# Mutating an antibody Fv against a DUF6922 protein

The target was a DUF6922 domain-containing protein from Bacteroidota, and the sequence used may represent one domain of it. The site spanned helices and adjoining loops, mixing charged, amide and nonpolar side chains. All structures and binding effects described here were predicted by computation, not measured at the bench.

Target sequence: MEKNKIWFIHRILEYGLLRDWVFILKKYGIDEIAQIAINLKDLDKKTISLISVLSGVPKENFLCYNTEASNQKHWNLKKVNE

Starting antibody Fv: VH: DVQLQESGPSLVKPSQTLSLTCSVTGDSISAGYWSWIRKFPGNRLEYMGYVNYDGDTLYNPSLKSRISITRDTSKNQYYLDLNSVTTEDTATYYCANILNFYWGQGTLVTVSA VL: DIVLTQSPATLSVTPGNSVSLSCRASQSVSTSVHWYQQKSHESPRLLIKFSKKLASGIPSRFSGSGSGTDFTLSINSVETEDFGMYFCQQSFGRLYTFGGGTKLEIK

Predicted starting complex, target first:
């Protein structure tokens, strides 16, 4: 159930139409959506900007906004050998 | 239906590495975010960090040089390693999926000579 | 870090009376504050999520309010099972923080 909620919201944030966005905003509220979104790896900058404006969460708090790919990948690859 | 269970030693000597295991049932750690949180004597709670579905981590900056959170998806377990412990690391350690508000039962780890 | 300050540190109450517990954030966290109860030797139990949403299975005598920096947990007609520690937690940023707690004890 929780796996499906995160996946569903992520899909709407990436690919959803305006009506899909209205649906998840009414169902979950901006603060729950933002809590999920700031931890997602793959959001485009326009989506980050929109959620940031709606929630008040600064863009730099989003994982995928401030992560230098080389610096973050370097640390993670050395620690996660799977 | 989701359950998290901490396991590991209850006593660790200073300068050693504190190592704990969280066993997860009812959900797969290949999805979501899997955290460690500790509660010090005196009831202060500290979020330590997570490992996520891609194996990426976030660590509390106060612990970043000492902490490692890893996972084994084939065992549905994730782990805490805290290096170079001192008596100030004595705490009850919880594993948690905090985004979904699931907590383990906690395990007390005492650091003493 | 976002600091959460809970007050009072200890609250003595006679069962049947109502109480309010305060949590103040050092900066706005919108409605991203959650309340937990923790009894001795137990894990935290979620009471309220996102400031005011009652968690599943939690009695309606618990309620929450607030946004921005000031948040309140209210317990209407405290029962003996309600004594224990209460913590607030913020999820506005990725580095979560907790309040110092309020101990609710029998008067």

Numbering ran sequentially along each chain. At the start, heavy-chain Y33 and Y50 and light-chain R94 and Y96 surrounded target N39, while heavy-chain D54 and D56 formed salt bridges with target K41. Light-chain S30, T31 and F50 met the acidic patch at target D31 and E32.

## 1. Heavy-chain L99->W and light-chain F92->M

With heavy-chain L99->W and light-chain F92->M, the candidate was inferior to the starting design by the score. The leucine had rested against target Q35, and the phenylalanine against target G56, V57 and P58. No reliable pose emerged, so the effects of adding a bulky indole and removing a phenyl ring could not be traced. Neither mutation was kept.

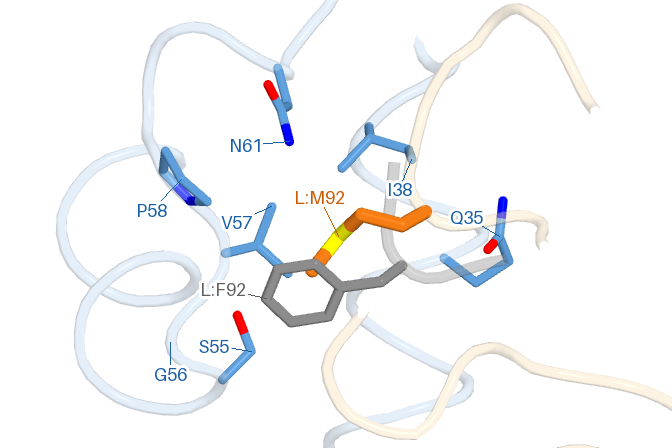
Light-chain F92->M near target G56, V57 and P58, with the old side chain in gray, the new one in orange and target residues in blue. In every panel, a dashed line is a polar contact in that particular model; a bond that most other predictions lack is treated as absent in the text.

## 2. Heavy-chain Y33->F

Heavy-chain Y33->F proved superior by the score and became the best design so far. In CDR-H1, the tyrosine had touched target N39 and hydrogen-bonded to its backbone. Phenylalanine gave up that bond but packed against target I6, N39 and L40. Heavy-chain D56 also gained packing against target K41, heavy-chain L99 reached target I6, and heavy-chain N100 bonded to target K5, although light-chain T31 lost its backbone bond to target D31.

Removing the hydroxyl probably let the ring settle into a partly nonpolar patch, a fit worth more than the hydrogen bond.

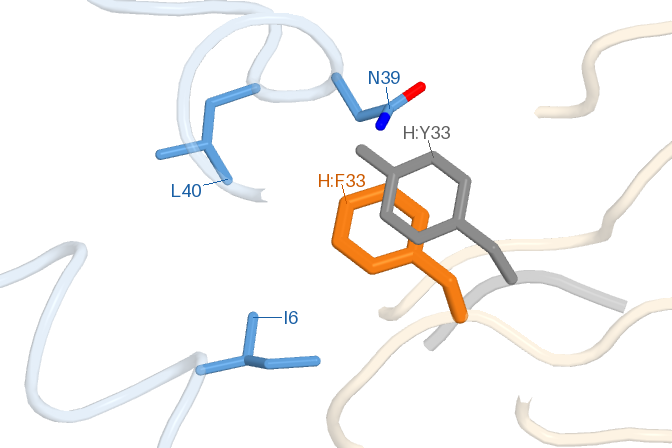
Heavy-chain Y33->F beside target I6, N39 and L40.

## 3. Heavy-chain Y50->F and light-chain F50->Y

Pairing heavy-chain Y50->F with light-chain F50->Y gave an inferior score, and the best design so far stood. The heavy-chain ring stayed against target N39 but could no longer hydrogen-bond to it. The light-chain ring kept target D31 and E32 but lost Q35. As the pose shifted, light-chain H34 lost a bond to target Q35, and light-chain R94 lost its packing against target N39 and its bond to the target N61 backbone. The heavy-chain hydroxyl may have been useful here, though either mutation could have caused the decline.

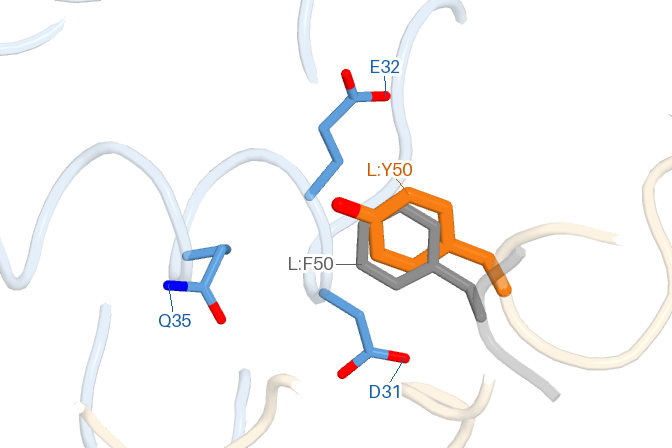
Light-chain F50->Y beside target D31, E32 and Q35.

## 4. Light-chain F50->R and Y96->A

The candidate carrying light-chain F50->R and Y96->A was far inferior by the score and was dropped. The phenylalanine had covered target D31, E32 and Q35, and the tyrosine had hydrogen-bonded to target N39. Arginine might seem suited to an acidic patch, but the complex could not be modelled with confidence. Losing two aromatic side chains may have outweighed any charge attraction.

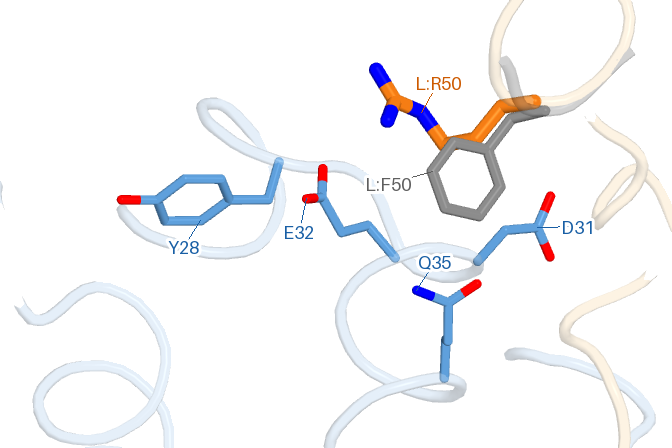
Light-chain F50->R laid onto the earlier design's pose, near target Y28, D31, E32 and Q35.

## 5. Heavy-chain A31->P and F33->Y

Heavy-chain A31->P and F33->Y together scored as inferior to the best design so far and were not retained. Neither alanine nor proline made lasting contact with the target. The restored tyrosine recovered its bond to the target N39 backbone but lost target L40, and the contacts that heavy-chain D56, L99 and N100 had gained in candidate 2 disappeared. This reversal pointed to the tyrosine, although a cost from proline could not be excluded.

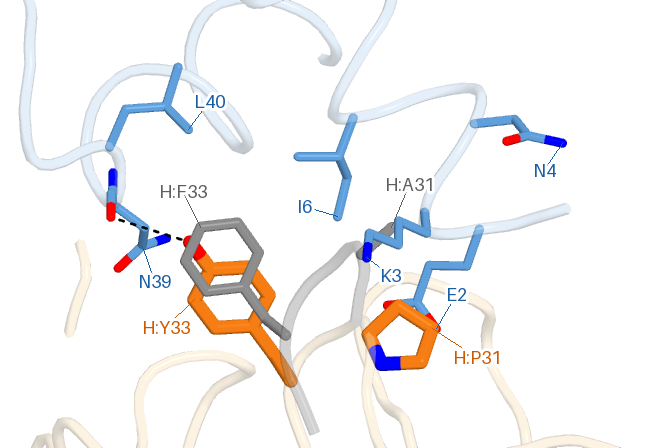
Heavy-chain F33->Y and A31->P with target E2, K3, N4, I6, N39 and L40.

## 6. Heavy-chain A31->S and L99->F

By the score, heavy-chain A31->S with L99->F was superior, and both were carried forward. In CDR-H3, the leucine had touched target I6 and Q35. In a shifted pose, phenylalanine lay against target Q35, I36 and N39, and its backbone bonded to target K5. Light-chain T31 regained its backbone bond to target D31, while light-chain H34 and F50 lost contact with target Q35.

The broader ring plausibly covered the helix better. The serine, like the alanine before it, had no steady partner on the target, but its contribution was not isolated.

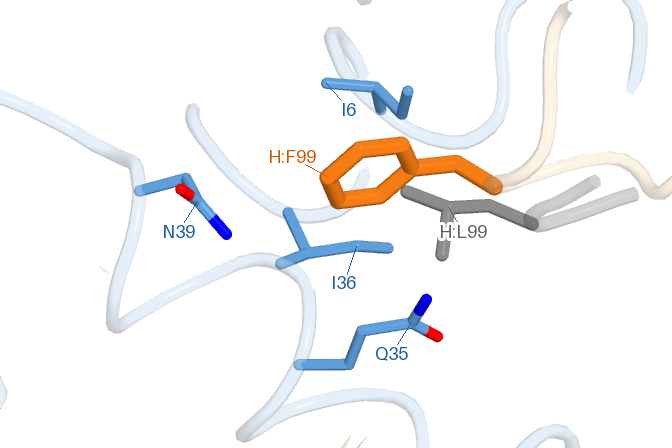
Heavy-chain L99->F among target I6, Q35, I36 and N39.

## 7. Heavy-chain F99->S and light-chain S91->G

Heavy-chain F99->S plus light-chain S91->G was inferior by the score, leaving the best design so far unchanged. The new heavy-chain serine kept the backbone bond to target K5 and touched I6, but the packing along target Q35, I36 and N39 was gone. Light-chain S91 had packed against target Q35, whereas glycine only grazed Q35 and I38. The pose moved and heavy-chain Y53 reached target H10 and K41, apparently too little to repay the reduced coverage of the helix.

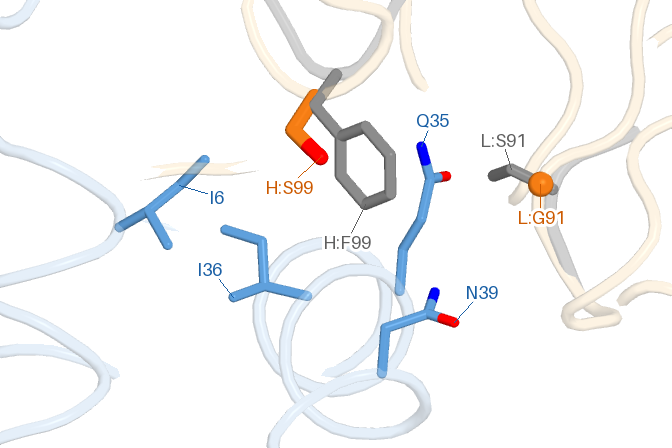
Heavy-chain F99->S and light-chain S91->G near target I6, Q35, I36 and N39.

## 8. Heavy-chain S31->D and light-chain F92->M

Combining heavy-chain S31->D and light-chain F92->M produced an inferior score, so both were set aside. Unlike the serine, the aspartate engaged the target in a shifted pose, packing against N4, I6 and W7 and bonding to the backbone of K5, I6 and W7. The methionine, however, touched only target V57, where phenylalanine had spanned G56 through P58. A flat ring may have suited that loop better, or burying a charge may have cost more than the new bonds returned.

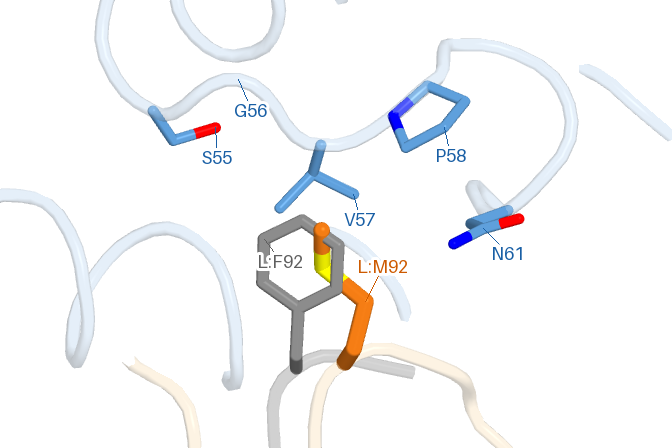
Light-chain F92->M beside target S55, G56, V57, P58 and N61.

## 9. Heavy-chain I98->L and light-chain L54->S

Heavy-chain I98->L with light-chain L54->S came out superior by the score and became the best design so far. The isoleucine in CDR-H3 had made no persistent contact, but the leucine bonded through its backbone to target Q35. The pose shifted, and the heavy-chain G26 backbone bonded to target K3. Light-chain position 54 had no steady contact before or after. Because both new bonds used the antibody's backbone, the benefit may have come from how the loops sat, and neither mutation could be credited alone.

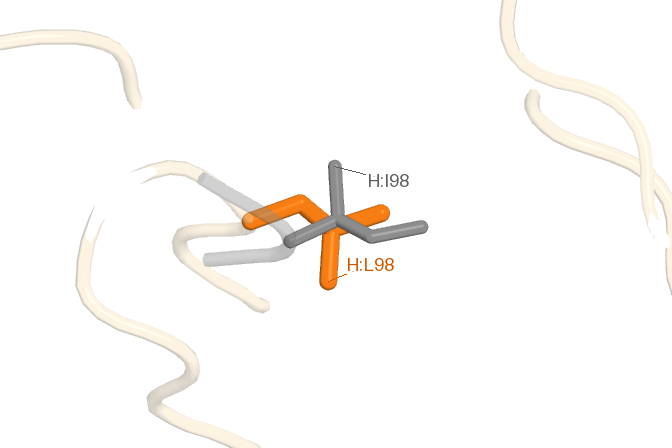
Heavy-chain I98->L, with no target residue near enough to be drawn.

## 10. Light-chain S32->Q

Light-chain S32->Q left the score about level and was not adopted. Serine had only brushed target D31, while the longer glutamine bonded to its backbone. Other contacts appeared, including a bond from light-chain S30 to the target S55 backbone, but light-chain S30 and T31 each lost a bond to target D31. The gains and losses seemed to cancel.

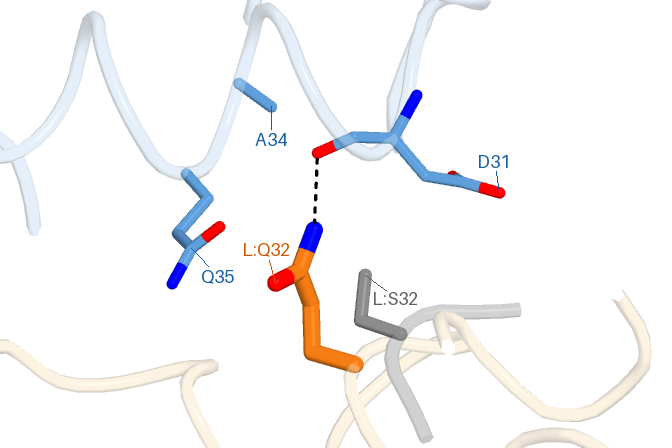
Light-chain S32->Q near target D31, A34 and Q35.

## 11. Heavy-chain D54->S and light-chain F50->N

With heavy-chain D54->S and light-chain F50->N, the score was far inferior, and neither was kept. The aspartate had formed a salt bridge with target K41, and the phenylalanine had lain across target D31 and E32. No dependable pose showed what replaced them. Removing a charge and a ring at separate parts of the site probably undermined two supports at once.

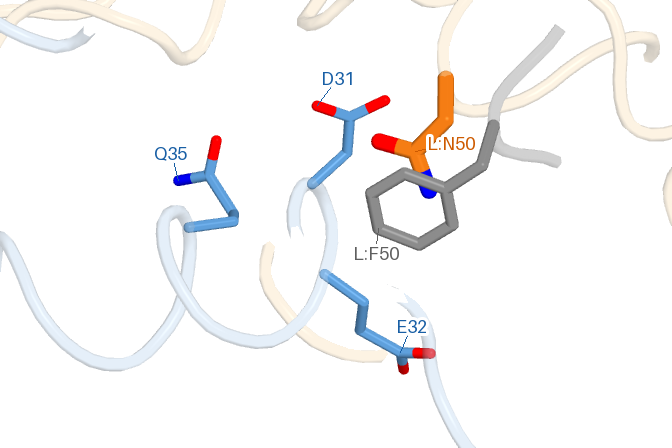
Light-chain F50->N with target D31, E32 and Q35.

## 12. Heavy-chain D54->N and N100->F

Heavy-chain D54->N and N100->F made a candidate far inferior by the score, and it was discarded. The neutral asparagine at heavy-chain position 54 lost both the salt bridge and the packing with target K41. At heavy-chain position 100, phenylalanine exchanged a hydrogen bond to target K5 for packing against target E2, K3, K5 and I6. The backbone bonds from heavy-chain G26 and F99 also vanished. Extra contact with a largely charged stretch appeared to be a poor substitute for these polar interactions.

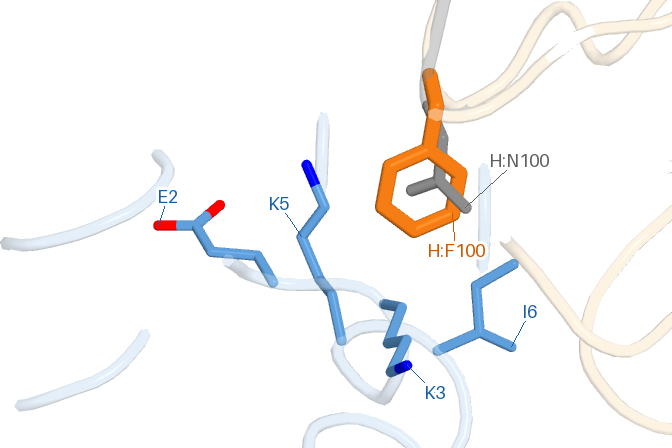
Heavy-chain N100->F beside target E2, K3, K5 and I6.

## 13. Light-chain T31->S

After light-chain T31->S the score was essentially unchanged, and threonine stayed. It had hydrogen-bonded to target D31 through both backbone and side chain, whereas serine scarcely reached that residue. The contacts did not explain why this loss was tolerated.

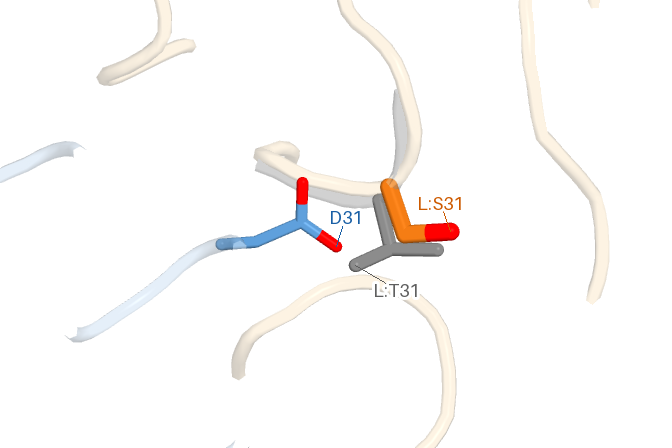
Light-chain T31->S next to target D31.

## 14. Light-chain S30->D and F92->L

Light-chain S30->D together with F92->L scored as far inferior, so the best design so far remained. The serine had hydrogen-bonded to target D31, and the phenylalanine had covered target G56, V57 and P58. The candidate could not be placed reliably on the target. Repulsion between the new aspartate and target D31 was a plausible cause, as was loss of the ring.

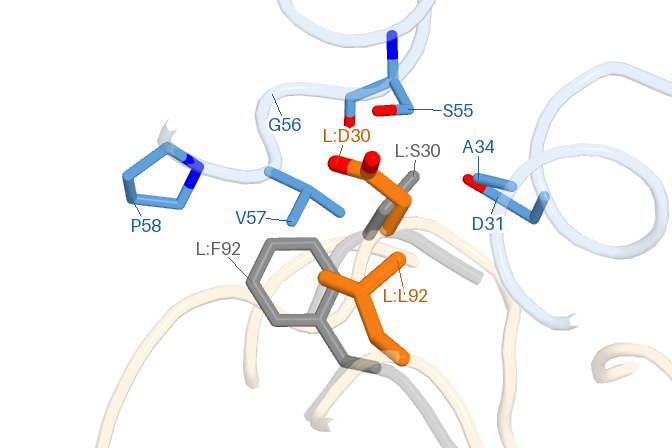
Light-chain F92->L and S30->D laid onto the earlier design's pose, near target D31, G56, V57 and P58.

## 15. Light-chain K52->S

Light-chain K52->S roughly tied with the best design so far and was not carried forward. Neither side chain at this CDR-L2 position held a contact with the target, suggesting that the positive charge contributed little there.

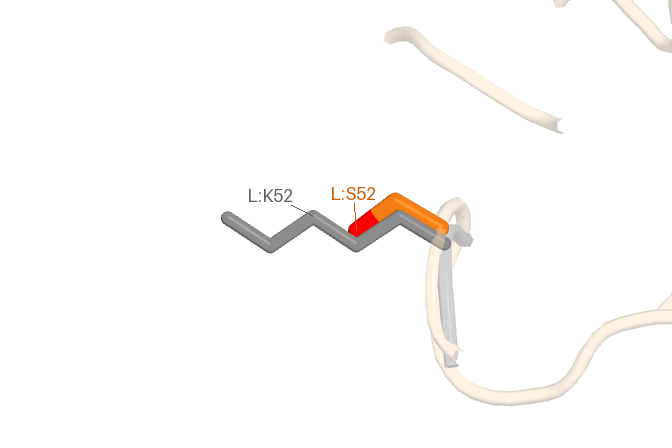
Light-chain K52->S, with no target residue close enough to appear.

## The final design and what the target favored

Candidate 9 was the overall best, far superior to the start by the score and with a confidently predicted interface. It carried heavy-chain A31->S, Y33->F, I98->L and L99->F, and light-chain L54->S.

Final antibody Fv: VH: DVQLQESGPSLVKPSQTLSLTCSVTGDSISSGFWSWIRKFPGNRLEYMGYVNYDGDTLYNPSLKSRISITRDTSKNQYYLDLNSVTTEDTATYYCANLFNFYWGQGTLVTVSA VL: DIVLTQSPATLSVTPGNSVSLSCRASQSVSTSVHWYQQKSHESPRLLIKFSKKSASGIPSRFSGSGSGTDFTLSINSVETEDFGMYFCQQSFGRLYTFGGGTKLEIK

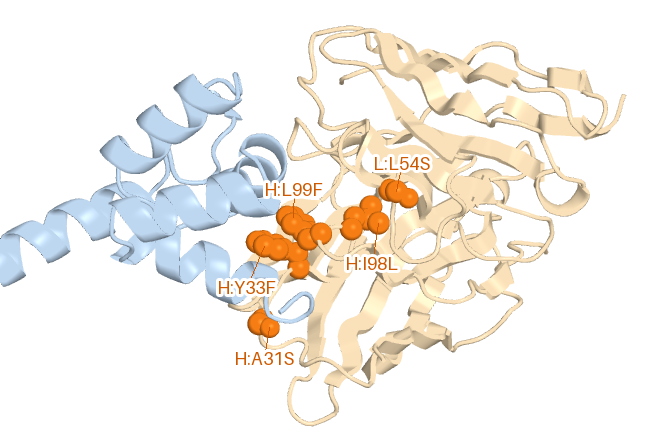
The whole final complex, with the target in pale blue, the antibody in pale orange and side chains that differ from the start as orange spheres.

The predictions favored phenylalanine at heavy-chain positions 33 and 99, together covering target I6, Q35, I36 and N39. The evidence was clearest at position 33, where the mutation was tested alone. They also favored keeping light-chain F50 against target D31 and E32, and light-chain F92 against the target G56 to P58 loop, although those rings were only ever replaced alongside another mutation.

Around the rings, the favored design kept matched polar partners: acidic heavy-chain D54 and D56 for target K41, the heavy-chain Y50 hydroxyl for target N39, heavy-chain N100 for target K5, and neutral light-chain S30 for target D31. Light-chain Y96 and the heavy-chain L98 backbone bonded to target Q35, while light-chain R94, never varied, lay against target I38, N39 and L63.

The predictions argued against restoring the hydroxyl at heavy-chain position 33 and, from paired mutations, against removing the interface rings, neutralizing heavy-chain D54 or placing an acid beside target D31. New contacts alone did not ensure a superior design, particularly when a salt bridge or a well-seated ring was lost with them.